The starting design was a 94-residue helical minibinder, set against a Bacillaceae protein annotated as group-specific protein. Its second helix formed most of the interface, flanked by the first helix on one side and by a loop and the start of the third helix on the other.

Target sequence: MAEVYNFKDYQKKKKGRSFQDERTTVAIYKSVVHYVHMYIEPQYEEPFEHLTTNICVPELYKYNKGKFLETFASLLAYWNIEPHPESDIPRGEEFNYFPTIGHLCFYIEKRVKGL

Starting binder: MTEEEILEKAEKKFDKIVAAYEKYAEKIKDEKVKKIVLKEKEDYIERFLNFQSLMKEGVINVKKNEKTILDGGDKALEKVVEKYEKELEKEKNQ

In silico complex, binder last:
């Protein structure tokens, strides 16, 4: 019989996250907002007040894949992440793989942690 | 709306999204697609937990972003439903 879990159940299962993991999550988010803000138009006076994890990436870039790819390359360089030949991100599908800032943060986090 | 009320609404939307993933994982017969659905569910759970961490650390202004946060949950649910209803329709047409 499959068990149905709610958010509190999942939160309980993940309660063992270390202080270092939380600091890494924050650092990744800040780097993503920094580089996203660098390449979008119009730029915000206070980017951290506007660029939350739920923000739609394609709309933010006005569907300019070139500017998104520059952002992505900058993030990979900043975190010393090598582009893999076996990347799960097919050319032309970038906005499908990164529909929100949260998806981008999650990708960087997995690559930093070797997951 | 207070920060706490916004978070409660976001958590309820989380519950609906996870339930949708579980519904489609159960209904879809193709085992390769089932595995994809369950992987996406686990990834979504992790992203939401990261969002909660960012709020606890004070880096996301919840009140200023109420609409974006709540609309984001609705859009996430719509995407899950749209994607996997298409998969079910493909199975019925085979």

The binder's E11, F14, I45, F48 and L49 gathered around the target's F7 and Y10. Its E46, R47 and N50 faced the target's K14, R17, H103 and F106, while its L54, V59 and I60 covered a patch formed by the target's T25, V26 and Y29.

All structures and binding outcomes here were computed, not measured. Each variant was compared with the parent sequence, the best design up to that point, and its mutations were kept only if it became the new parent.

Against the parent sequence, E46F/T68K likely lost on binding. The binder's E46 had formed a salt bridge with the target's K14 and touched F106, and its T68 had rested on the target's N54 and I55. The variant docked differently, with F46 against the target's K30, S31, H34 and Y78, and K68 only grazing its N80. Either mutation could have caused the move.

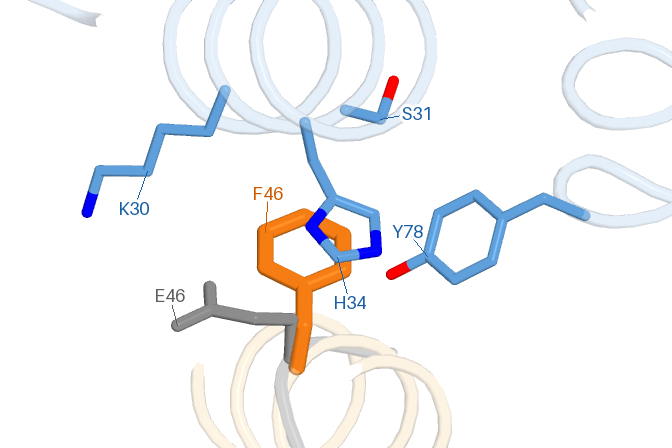
E46F with the target's K30, S31, H34 and Y78, the old binder laid onto the new pose; the old side chain is gray, the new one orange and the target's residues blue. In every panel, a dashed line is a polar contact in that particular model; some don't hold up in repeat predictions, and the text doesn't count them.

The L54K change was predicted to hurt binding severely. The leucine had nestled against the target's T25, V26 and Y29, and with lysine no reliable complex emerged. A charge pressed into this largely nonpolar patch would probably lose its water without gaining a partner.

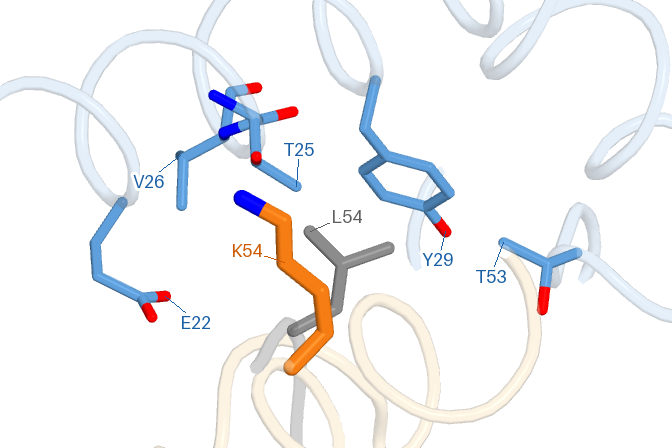
L54K laid onto the earlier design's pose, with the target's E22, T25, V26, Y29 and T53.

With L49K, the binder likely ranked far below the parent sequence. The leucine had lain against the target's F7 and K14, whereas the lysine variant had no dependable placement. The mutation plausibly both removed hydrophobic packing and brought a positive charge to an already basic surface.

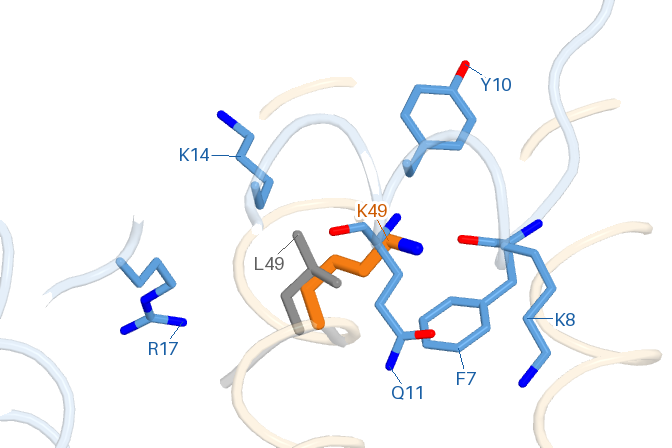
L49K laid onto the earlier design's pose, with the target's F7, K8, Y10, Q11, K14 and R17.

The binder with E11Y/S53V was predicted to outbind the parent sequence. Y11 stayed against the target's F7 but gave up the glutamate's salt bridge to K8. V53 replaced the serine's hydrogen bond to the target's E22 with packing against E22 and T25. Added nonpolar contact may explain the gain, though neither mutation was tested alone. This variant became the parent sequence.

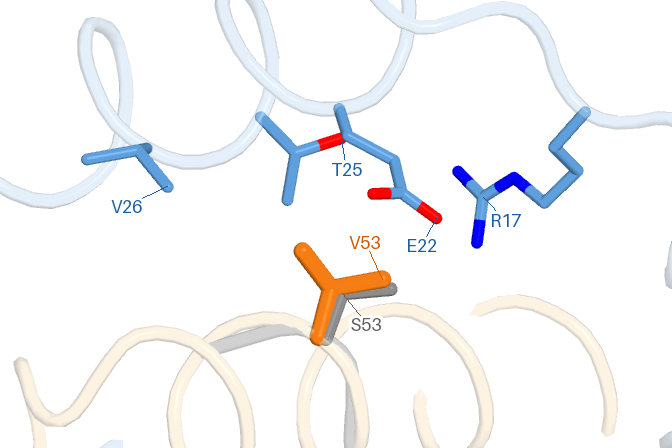
S53V with the target's R17, E22, T25 and V26.

For E46W, the computed binding verdict was a worsening. Tryptophan touched the target's K14 and F106 but could not reproduce the glutamate's salt bridge. Elsewhere, the binder's L54 lost touch with the target's T25, and its T68 gained a backbone hydrogen bond to the target's N54. Together with E46F, this suggested that an acid suited this basic neighborhood better than a ring.

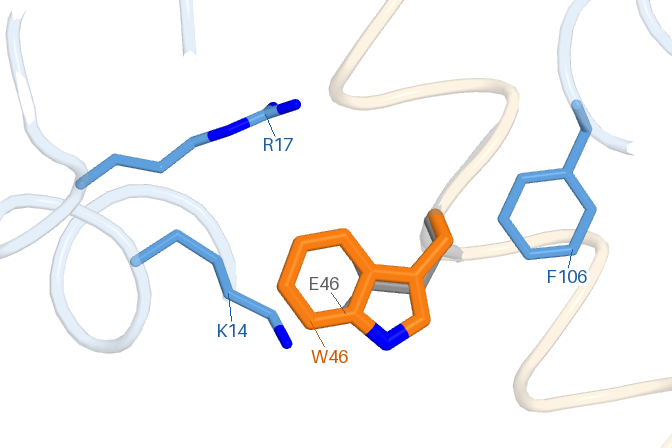
E46W with the target's K14, R17 and F106.

In the model, R47H/V59M appeared to leave the binder much worse at binding the target. R47 had hydrogen-bonded to the target's H103 and leaned on H103 and F106, while V59 had met the target's V26 and Y29. The variant could not be placed with confidence. Histidine may have been too short or methionine too long, but their effects could not be separated.

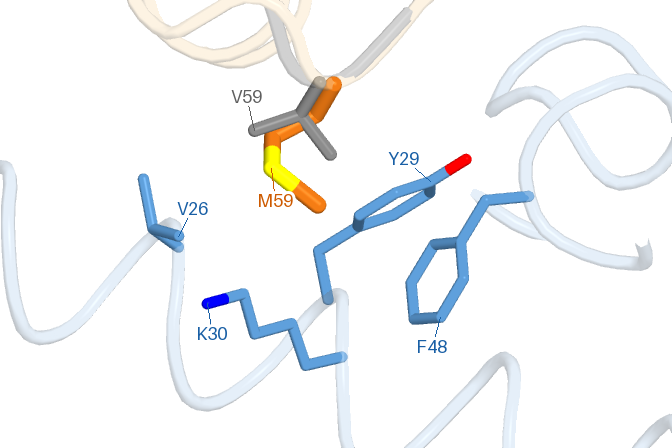
V59M with the target's V26, Y29, K30 and F48.

Against the parent sequence, R47I likely tied on binding. Isoleucine lost the hydrogen bond to the target's H103 but packed against G102, H103 and F106, and the binder's F51 picked up the target's T53. Nonpolar contact apparently could stand in for arginine's charge and hydrogen bond. The parent sequence was retained.

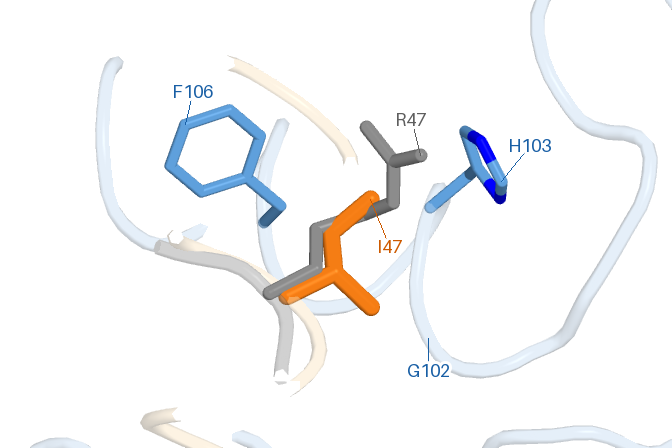
R47I with the target's G102, H103 and F106.

The Y11E/R47A change was expected to hurt binding badly. It removed the tyrosine that lay on the target's F7 and cut back the side chain covering the target's H103 and F106, and no credible pose remained. Because the starting design had docked with E11, suspicion fell on the small alanine, although the pair did not isolate it.

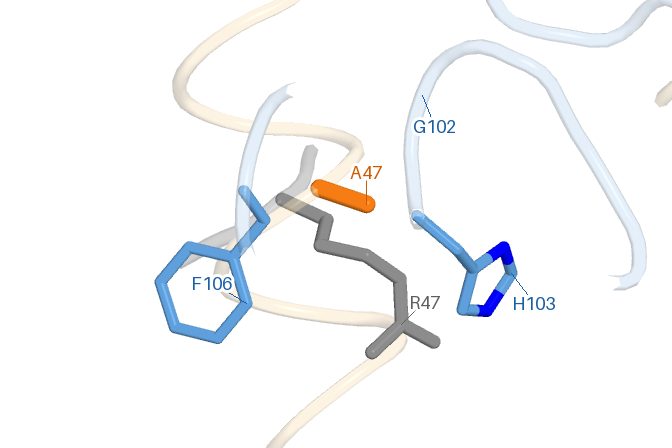
R47A with the target's G102, H103 and F106.

With R47I/K56E, the binder likely ranked alongside the parent sequence. I47 again covered the target's G102, H103 and F106. The charge reversal at binder position 56 turned a salt bridge with the target's E22 into a like-charge approach, but added a bridge to the target's K14. The binder's E46 lost its own bridge to that lysine, and its L49 reached the target's Y10. These exchanges seemed to cancel, and neither mutation was kept.

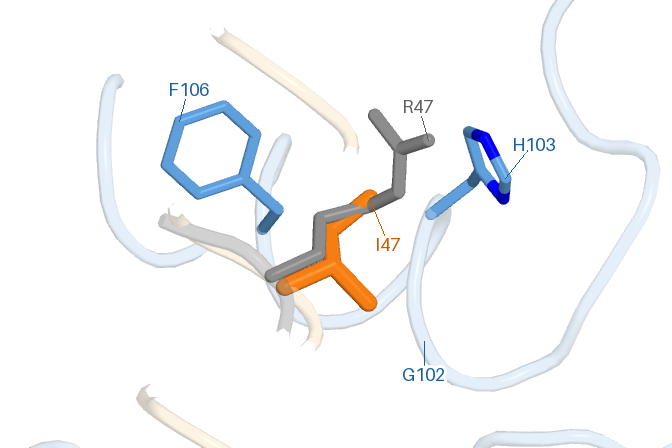
R47I with the target's G102, H103 and F106.

The binder with N61T was predicted to underperform the parent sequence by a wide margin. This loop asparagine had held no persistent target contact, and threonine merely brushed the target's E49. The neighboring binder residue I60 came away from the target's T52, while the binder's D15 and E22 met the target's Y5. Asparagine can adopt backbone angles that beta-branched threonine resists, so the mutation may have reshaped the loop.

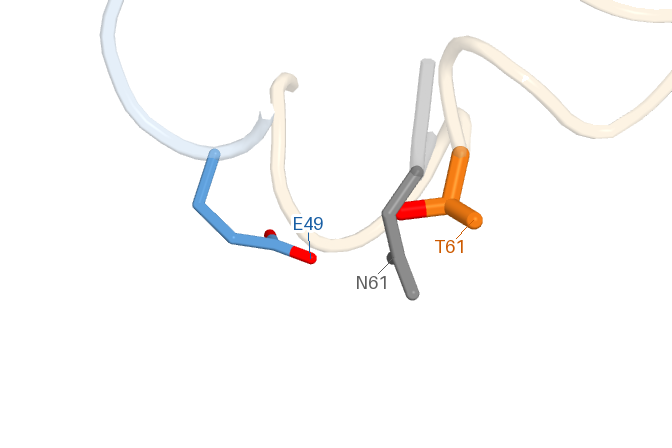
N61T with the target's E49.

For A19P/N61T, the computed verdict on binding was a steep decline. Neither position had lasting contact with the target before or after. The binder's I60 again left the target's T52, though its D43 gained a salt bridge to the target's K110. Proline may have strained the first helix, but N61T alone had already produced a large predicted loss.

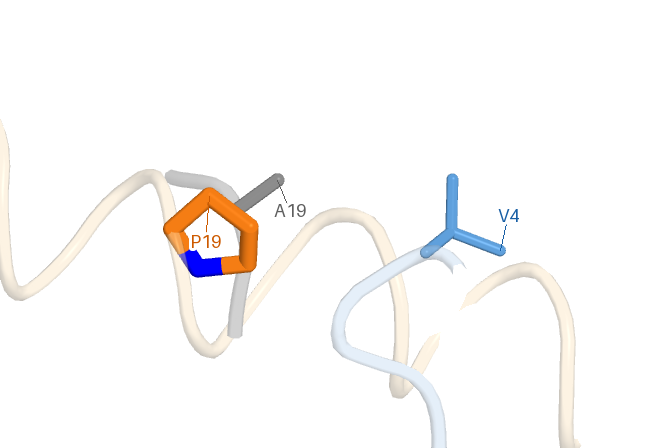
A19P with the target's V4.

In the model, K41Y/K56Y appeared to leave the binder worse at binding. K41 had only skimmed the target's Y10, whereas Y41 packed on the target's Y5 and hydrogen-bonded to its backbone. Y56 surrendered the salt bridge to the target's E22 and found no stable partner. The binder's E46 gained bridges to the target's K13 and R17, and its L49 reached Y10, but its D15 and V18 lost their hold on the target's N6, F7 and Y10. That loosening of the first helix may have outweighed the new contacts.

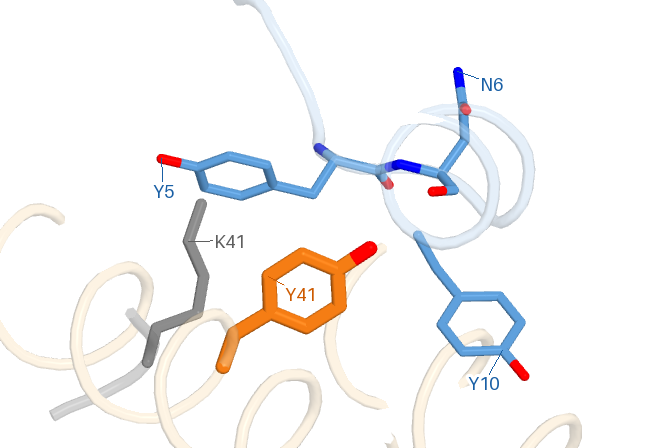
K41Y with the target's Y5, N6 and Y10.

Against the parent sequence, L54F likely lost on binding. Phenylalanine kept the leucine's contacts with the target's T25, V26 and Y29 and added T53, but the binder's distant V18 separated from the target's Y10. The ring was tolerated better than lysine had been, yet its bulk may have shifted the binder's seating.

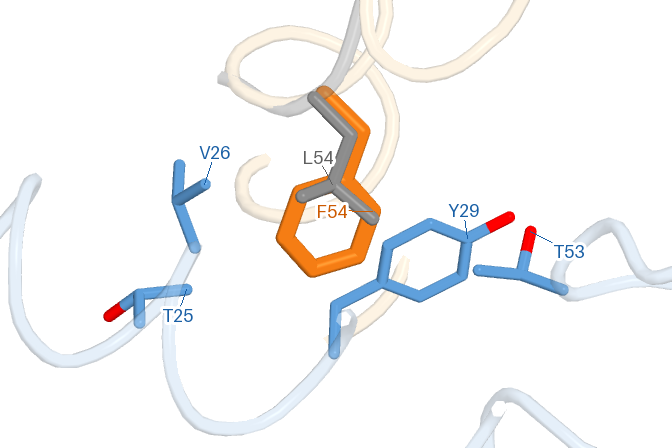
L54F with the target's T25, V26, Y29 and T53.

The F14M change was predicted to help binding. Phenylalanine had touched the target's F7 and Y10, while methionine touched only Y10, and the surroundings rearranged. The binder's Y11 and D15 released the target's F7 and N6. Its K41 formed a salt bridge with the target's D9, its E42 met the target's K13, and its E22 came near the like-charged D9. The flexible methionine perhaps let the target's N-terminal helix settle differently. This variant became the parent sequence.

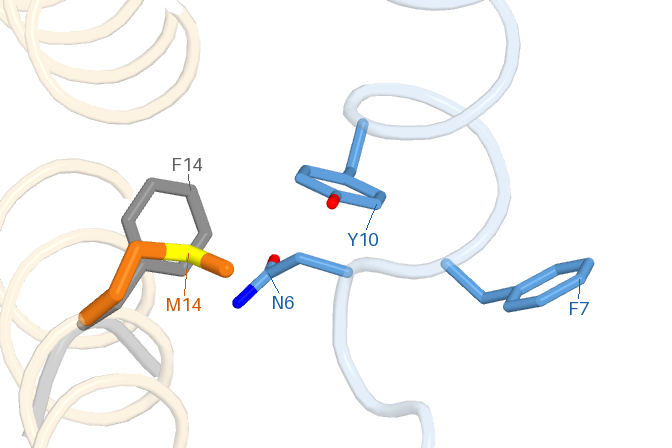
F14M with the target's N6, F7 and Y10.

With L49I/E57F, the binder likely ranked well beneath the parent sequence, a large loss. L49 had by now sat among the target's Y10, K13, K14 and R17, and E57 had rested on the target's V26, near its E22. The variant yielded no trustworthy pose. Isoleucine's different branching may have spoiled a close fit, or the new ring may have crowded the interface.

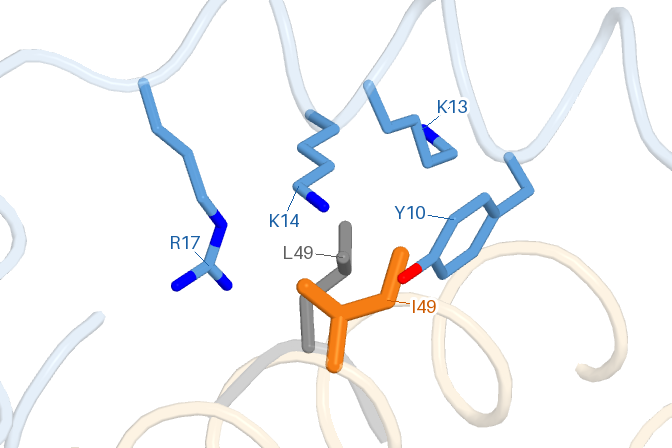
L49I laid onto the earlier design's pose, with the target's Y10, K13, K14 and R17.

The binder with Y11K/M55I was predicted to outbind the parent sequence. Tyrosine had touched the target's M1 and Y10, and lysine kept only Y10. Binder position 55 made no sustained target contact as either residue. The binder's N61 gained a hydrogen bond to the target's E49, while its F48 left the target's Y10. These contacts did not clearly explain the gain or assign it to either mutation. Both were kept.

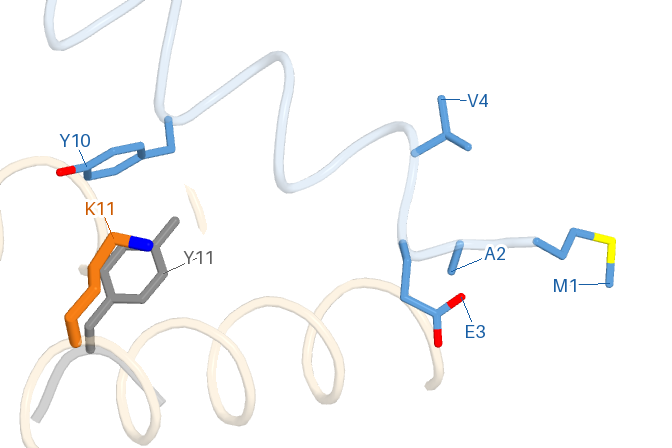
Y11K with the target's M1, A2, E3, V4 and Y10.

That variant was the best overall. It differed from the starting design by E11K/F14M/S53V/M55I and was predicted to bind far better, with a confidently modelled interface.

Final binder: MTEEEILEKAKKKMDKIVAAYEKYAEKIKDEKVKKIVLKEKEDYIERFLNFQVLIKEGVINVKKNEKTILDGGDKALEKVVEKYEKELEKEKNQ

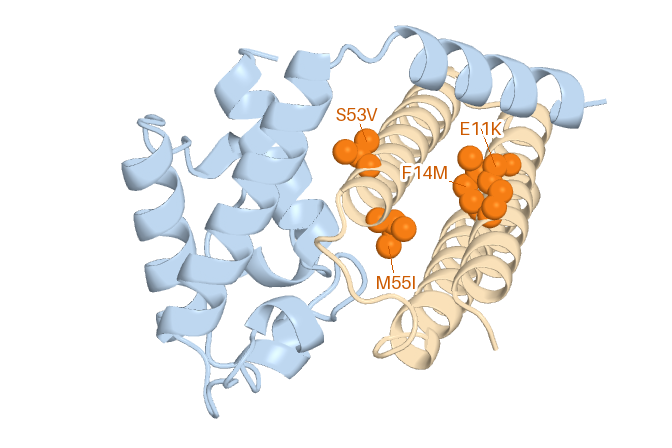
The whole final complex, with the target pale blue, the binder pale orange and the side chains that differ from the start shown as orange spheres.

The predictions favored a binder whose second helix carried the interface. Leucine was preferred at binder position 54, on the target's T25, V26 and Y29, with V53, V59 and I60 alongside, and at position 49, among the target's Y10, K13, K14 and R17. Position 46 favored glutamate, which finally paired with the target's K13 and R17, while the binder's N50, never varied, hydrogen-bonded to the target's R17, T25 and E109. Position 47 accepted arginine or isoleucine over the target's H103 and F106. At the edges, the predictions favored methionine at binder position 14, against the target's Y10, and asparagine at loop position 61. They disfavored lysine at 49 or 54, aromatic rings at 46 or 54, threonine at 61 and, less certainly, alanine or histidine at 47.